# Changing a minibinder against a Persicobacteraceae DNA protection protein

The surface under study lies on the DNA starvation/stationary phase protection protein from Persicobacteraceae. It spans two helical stretches and the chain's tip, mixing aromatic and aliphatic side chains with charged and polar ones.

Target: MKKTNIGMLPEHRKEVAMLLNTVLADEFALYIKTKKYHWNMGGMEFISLHKFLDELAEQQLELIDEIAERNLHIGEYAIGSLSAFQKLTNMVEDDEAKDVKEMIANLVNDHETLIRYLRAHADEVLDKYKDAGTNDYFIQWMEAHEKIAWMLRAHLS

Starting binder, 91 residues: GLEEKLAQYKEIVKQIKESLEKANSKSSTGQSMNAFLFRSSAELYYDEIAKHASELPELAGEIAEFKKELDESVKEVEAKDAERKAAKAKQ

In silico complex, binder last:
Amino acid sequence: MKKTNIGMLPEHRKEVAMLLNTVLADEFALYIKTKKYHWNMGGMEFISLHKFLDELAEQQLELIDEIAERNLHIGEYAIGSLSAFQKLTNMVEDDEAKDVKEMIANLVNDHETLIRYLRAHADEVLDKYKDAGTNDYFIQWMEAHEKIAWMLRAHLS
Amino acid sequence: GLEEKLAQYKEIVKQIKESLEKANSKSSTGQSMNAFLFRSSAELYYDEIAKHASELPELAGEIAEFKKELDESVKEVEAKDAERKAAKAKQ
Repeated sequence: MKKTNIGMLPEHRKEVAMLLNTVLADEFALYIKTKKYHWNMGGMEFISLHKFLDELAEQQLELIDEIAERNLHIGEYAIGSLSAFQKLTNMVEDDEAKDVKEMIANLVNDHETLIRYLRAHADEVLDKYKDAGTNDYFIQWMEAHEKIAWMLRAHLS
Repeated sequence: GLEEKLAQYKEIVKQIKESLEKANSKSSTGQSMNAFLFRSSAELYYDEIAKHASELPELAGEIAEFKKELDESVKEVEAKDAERKAAKAKQ
């Protein structure tokens, strides 16, 4: 099997893959919470938010594929088991929230947690690991989540 | 009041569109997400104003103009996204 030779040290590729897999675990956790709140959100007064969460979840699946495939592009493997997601995610699971405002506040906090993770590691992947490609992805994903968090807050005003 | 909110919402949606178009010009990734976020924001701001349309009939024309401008902008954004998807699909 041909080894990956893309101008990154093998050790650096493994470090970047760990960061990517943490982001992947976070995205799956966000997807699950988004679907859970979508399923459990009722009432005519929330119909626009209910639709928003359903469509957001569809877009999150495309983002999940993008993150997983970036691992492969740098010659590493994406995680893909419930136990691996649970071990790596920074997201806090929620089986308790029943109030719509609480649900949305939880999602905002989760998106902000991922935004901070992506911001904190964006320069690291470029400067320390010489992976300008992953740096660009982290910036774009961070900006997408900033917009999502803003839209979630806007639904409550 | 409602007149001031309408002006504010028009500016917010315009800024969102400009931001997403700039992001899309820099990268082909995330363009479907950006199109979704723009449409959702346009719908959100219009729906909020529309709830109050009967309260201020004198603004009905401006609210209708806002709806028309939003529909045109959404159509433009979604058409660009559809062109990208069609090019990717190879036919």

All complexes here are modeled, and all binding outcomes are predictions drawn from them. Each variant changes the binder and is compared with the reference, the best design so far. The first reference is the starting binder, which has no reliable modeled placement on the target.

## L37I and R39M

This pair in the binder's second helix is predicted to be harmful. It moves a branch closer to the backbone at 37 and removes a charge at 39. Neither design docks convincingly, so contacts cannot explain the difference.

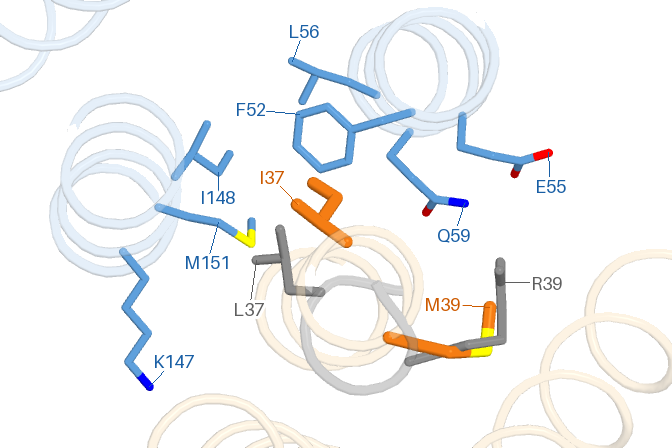
L37I and R39M near target F52, L56, K147 and M151, with old side chains gray, new ones orange and target residues blue. Each close-up shows one of several predicted models, with close polar atoms joined by dashes; the text counts only contacts that most of the models share.

## L37E

The calculation disfavors L37E. An acid replaces a hydrophobic side chain, and the binder's placement remains too uncertain to interpret.

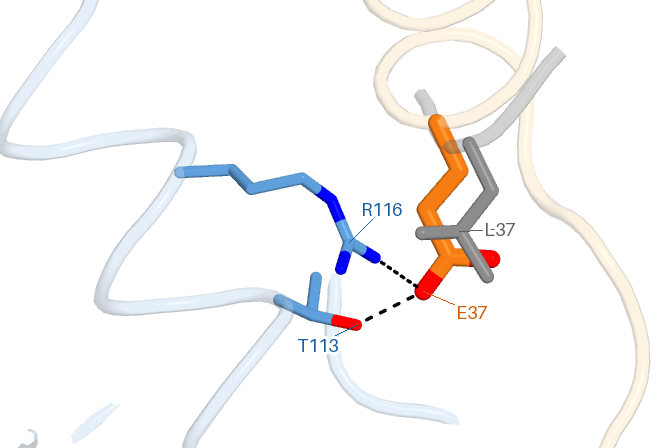
L37E with target T113 and R116, the old binder overlaid on the new pose.

## R39I and L44K

Together, R39I and L44K are predicted to be harmful. The second helix loses a positive charge at one position and gains it at another, still without a dependable pose.

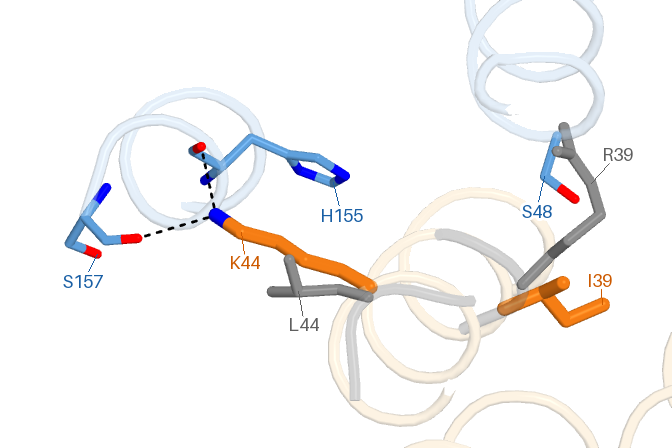
R39I and L44K with target S48, H155 and S157, the old binder overlaid on the new pose.

## I12S

I12S, in the first helix, is favored by the calculation and becomes the reference. The binder now has a credible placement, but the small polar serine makes no consistent target contact, so the contacts leave the gain unexplained.

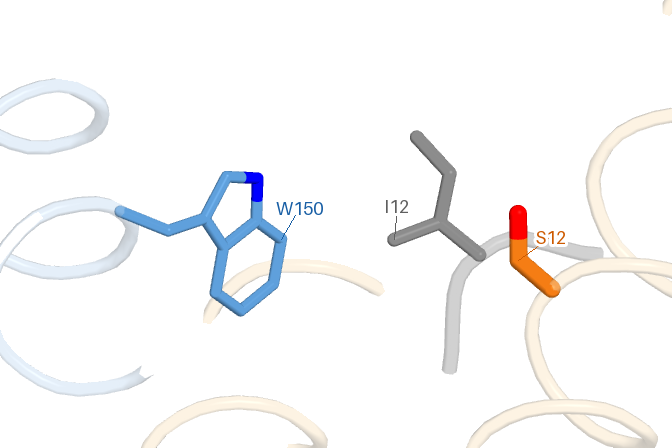
I12S beside target W150.

## S41I

S41I is predicted to be very harmful. The binder's second-helix serine rests against target W150, and with isoleucine the reliable pose disappears. There may be too little room here for a branched side chain.

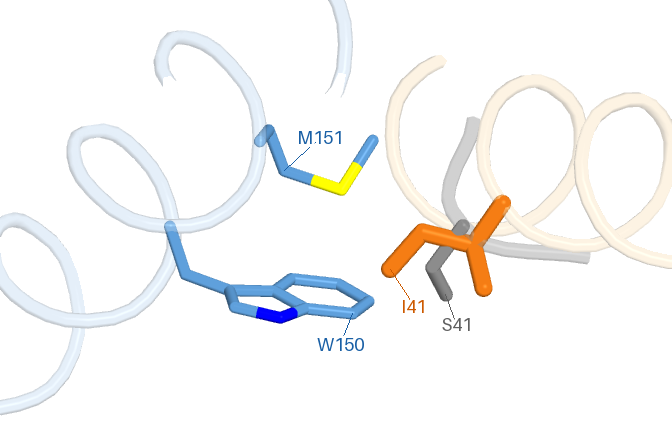
S41I with target W150 and M151, the variant overlaid on the earlier pose.

## F36M and S41D

The calculation disfavors this combination. In the reference, binder F36 lies against target F52, E55, L56 and Q59, and binder S41 against W150. The variant cannot be placed with confidence. Losing the broad ring or putting a charge beside tryptophan could each be responsible.

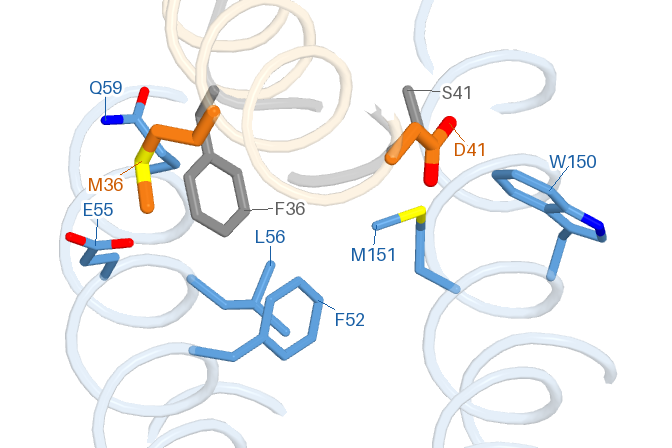
F36M and S41D with target F52, E55, L56, Q59, W150 and M151, the variant overlaid on the earlier pose.

## G30Q and E48F

These second-helix changes are strongly favored by the calculation, and both carry forward. Binder G30 hydrogen-bonds to target E66 through its backbone. Glutamine also bonds to E66 and adds packing against target Q140. Binder position 48 has no lasting target contact as either residue. Elsewhere, binder S12 now meets target W150, and binder L44 meets H155. The longer reach at 30 is a plausible benefit, but the two changes are not separated.

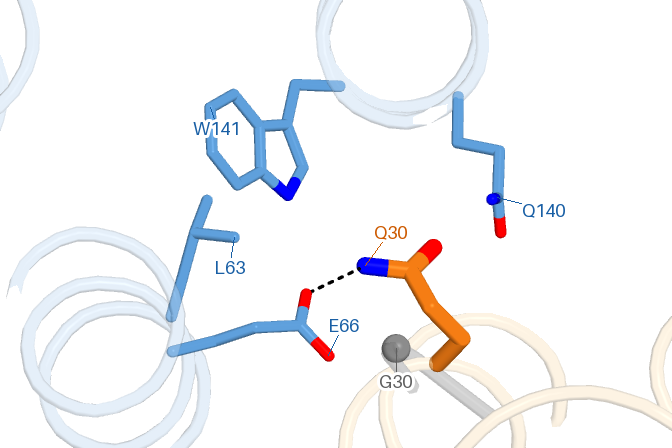
G30Q among target L63, E66, Q140 and W141.

## I16F and L37M

The predicted harm from I16F with L37M is large. Binder I16, in the first helix, touches target K147, whereas phenylalanine finds no stable partner. Methionine at 37 keeps leucine's contacts with target K147 and M151 and trades A144 for F52 and I148. Binder S12 also leaves W150. The first helix may sit less well, and wider contact at 37 does not rescue the pair.

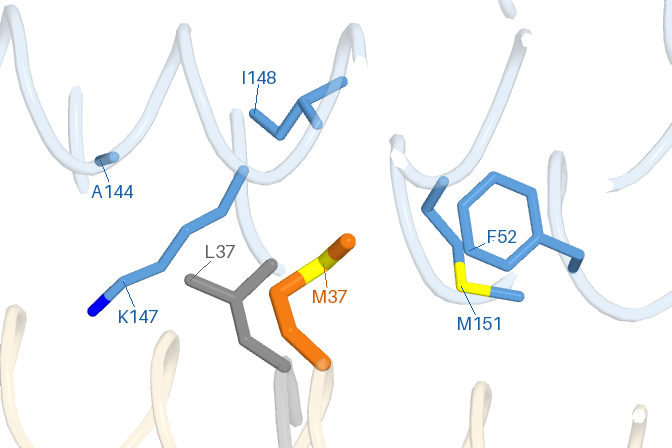
L37M among target F52, A144, K147, I148 and M151.

## Q30R

Q30R is disfavored by the calculation. Arginine gives up glutamine's hydrogen bond to target E66, forms a salt bridge with D136, and lies against Y137 as well as Q140. Binder K26 loses its own contact with Q140. The long charged side chain may disturb the neighboring loop by more than its salt bridge repays.

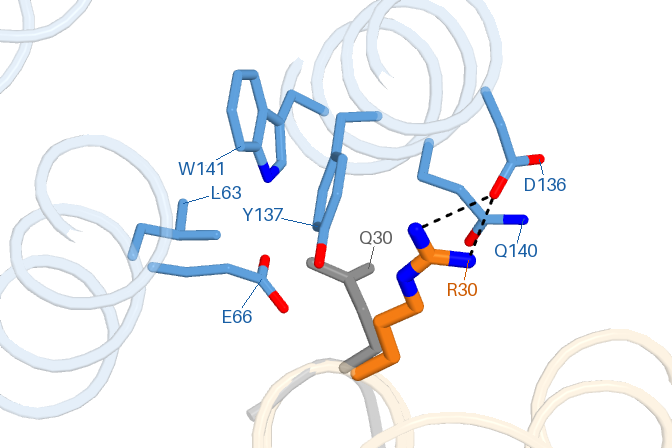
Q30R with target E66, D136, Y137, Q140 and W141.

## S12I and L59K

This pair is predicted to be helpful and enters the reference, restoring the original isoleucine at 12. Like serine, it touches target W150, while binder Q15 gains W150 and binder I16 gains M151. Binder position 59, in the third helix, makes no regular target contact before or after. Isoleucine offers the tryptophan more nonpolar surface, but removing it was favored earlier. Its value may depend on context, or the gain may come from L59K.

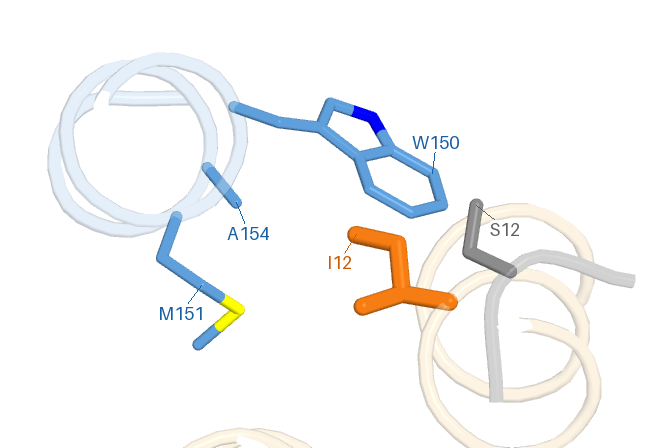
S12I near target W150, M151 and A154.

## Q15V and Q30M

The calculation favors Q15V with Q30M, and both are kept. Valine preserves the first helix's contact with target W150. Methionine gives up the hydrogen bond to target E66, retains Q140 and reaches W141. Each change sets a nonpolar side chain against a tryptophan, a likely source of benefit, although their shares are unknown.

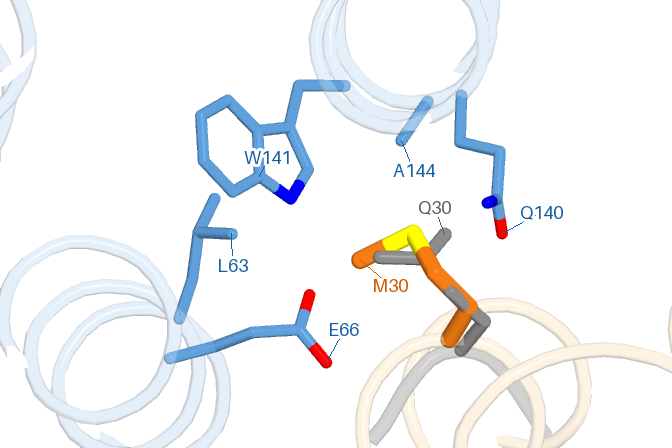
Q30M among target L63, E66, Q140, W141 and A144.

## S27K

S27K, in the loop between the first two helices, is predicted to be very harmful. Serine hydrogen-bonds to target E66, but lysine holds no target contact despite its complementary charge. The binder shifts: its Q8, E11 and I12 gain contacts around target W150, M151 and A154, while its I16, S19 and K26 lose M151, K147 and Q140, respectively. The short serine probably helps locate the loop.

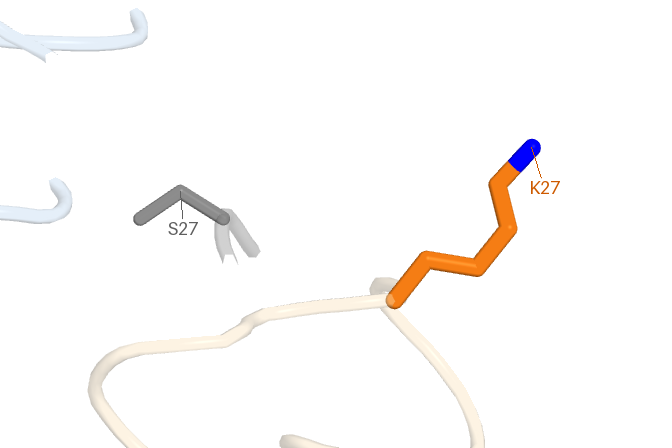
S27K, the old binder overlaid on the new pose, with no target residue near enough to draw.

## Y9E and L37E

Y9E with L37E is disfavored by the calculation. Binder Y9, in the first helix, only grazes target A154 and S157, and glutamate loses even that. At 37, leucine's packing on target K147 and I148 gives way to contact with K147 and M151, including a salt bridge to K147. Binder I16, S40 and D47 gain contacts, but binder S41 loses M151. The salt bridge may not repay placing an acid in partly hydrophobic surroundings, though Y9E could contribute too.

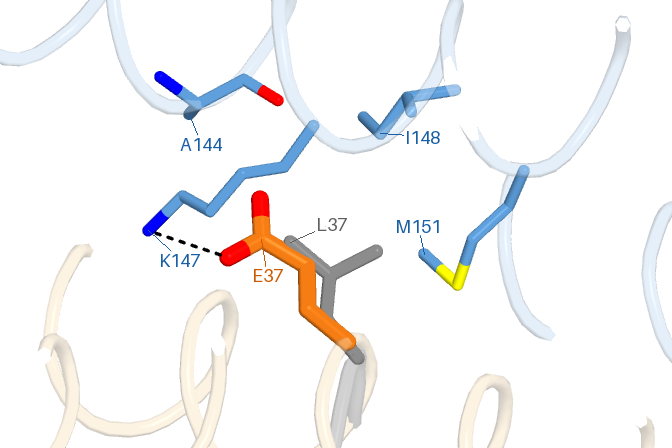
L37E with target A144, K147, I148 and M151.

## S27F

S27F is predicted to be harmful. The ring settles against target D136, Y137 and Q140 at the expense of serine's hydrogen bond to E66. Binder M30 and M33 gain contacts, but binder K5, S19 and K26 lose target S157, K147 and Q140, respectively. As with lysine, a larger residue seems to unseat the loop and part of the first helix.

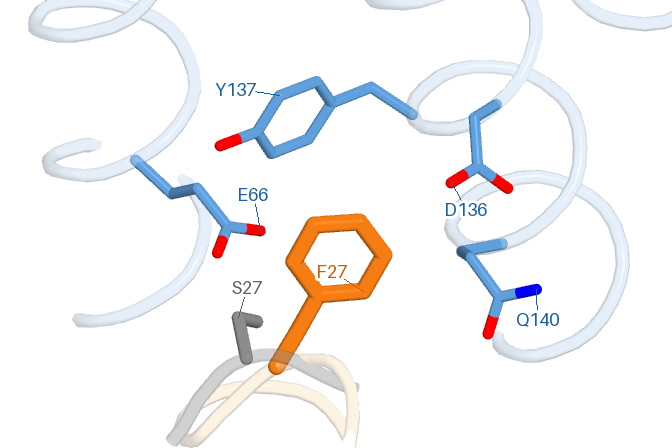
S27F with target E66, D136, Y137 and Q140.

## S32I and F36L

The calculation strongly disfavors these second-helix changes. Isoleucine loses serine's hydrogen bond to target Q59 and finds no replacement. Leucine merely brushes target E55, where phenylalanine covered F52, E55, L56 and Q59. The binder moves, its I16, S19 and K26 lose contacts, and its K22 approaches the like-charged target K147. Both changes appear to loosen the hold on the same target helix.

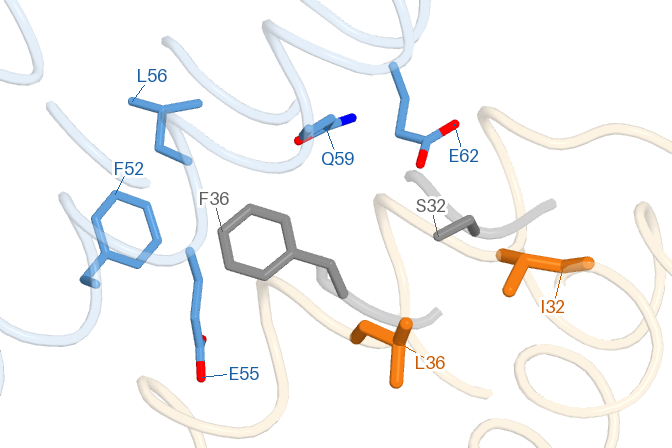
S32I and F36L with target F52, E55, L56, Q59 and E62.

## L37R and S41L

A large penalty is predicted for L37R with S41L. In the reference, binder L37 sits against target K147 and I148, and binder S41 against M151. The variant has no trustworthy pose. Arginine would put positive charge near K147, and leucine may crowd position 41.

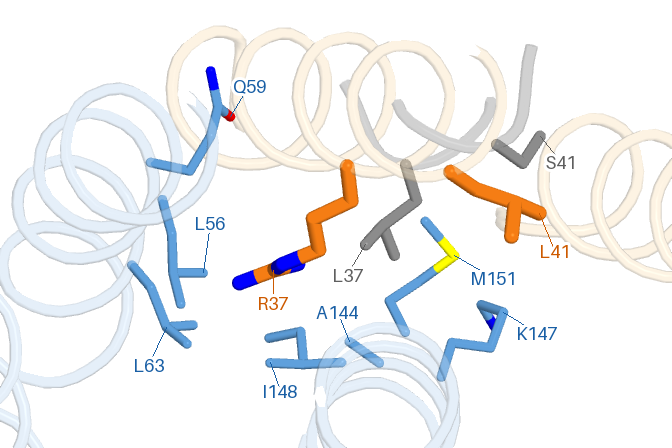
L37R and S41L near target K147, I148 and M151, the variant overlaid on the earlier pose.

## M30H and L37A

M30H with L37A is strongly disfavored by the calculation. Histidine keeps methionine's contact with target Q140 and hydrogen-bonds to its backbone, but loses W141. Alanine keeps target K147 but loses I148. Binder I16, T29 and N34 gain contacts, while binder K5 loses its bond to S157. The loss of hydrophobic packing at both changed positions is a plausible cause.

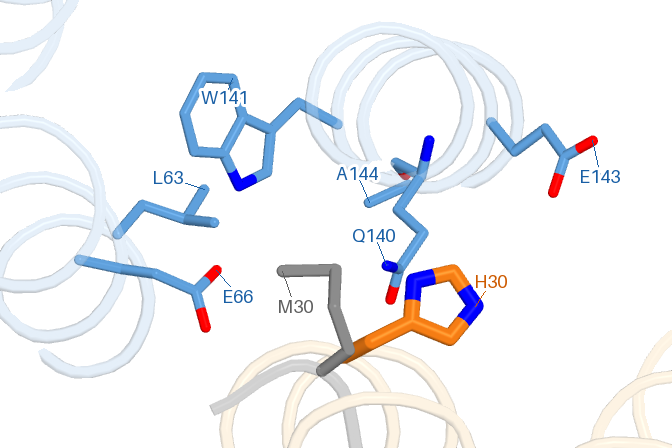
M30H with target E66, Q140, W141 and A144.

## The resulting design

The best design is the variant that introduced Q15V and Q30M. Relative to the start it carries Q15V, G30M, E48F and L59K. The calculation favors it by a wide margin and places it confidently on the target.

Final binder: GLEEKLAQYKEIVKVIKESLEKANSKSSTMQSMNAFLFRSSAELYYDFIAKHASELPEKAGEIAEFKKELDESVKEVEAKDAERKAAKAKQ

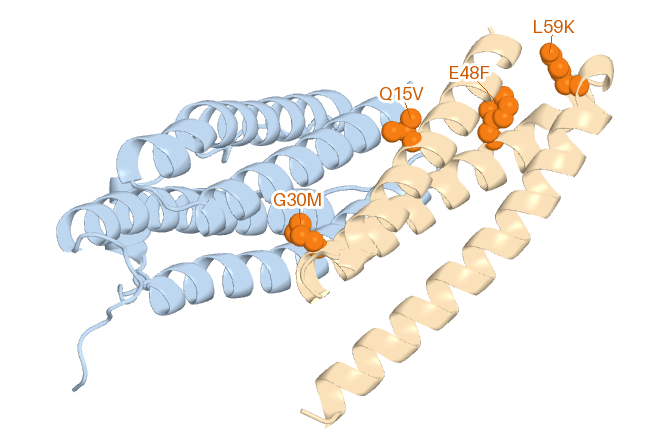
The whole final complex, with the target pale blue, the binder pale orange and side chains that differ from the start as orange spheres.

## What this target wants

The predictions favor nonpolar packing along the binder's second helix: aromatic F36 over target F52, E55, L56 and Q59, L37 against K147 and I148, and M30 against Q140 and W141. Binder M33 and L44 extend this surface, and I12, V15 and I16 on the first helix cover target W150 and M151. Support for several individual choices comes only from paired changes or modeled contacts.

Small polar residues are favored at binder 27 and 32, which hydrogen-bond to target E66 and Q59, and serine is favored at 41, beside M151. Binder T29 also bonds to target E66, binder K5 to the backbone of S157, and binder E43 pairs with target K51.

The predictions argue against bulk at binder 27 or 41, arginine at 30, and replacing F36 or L37. Variants with a new salt bridge at 30 or 37 are still disfavored, so a new contact is best judged alongside those it displaces.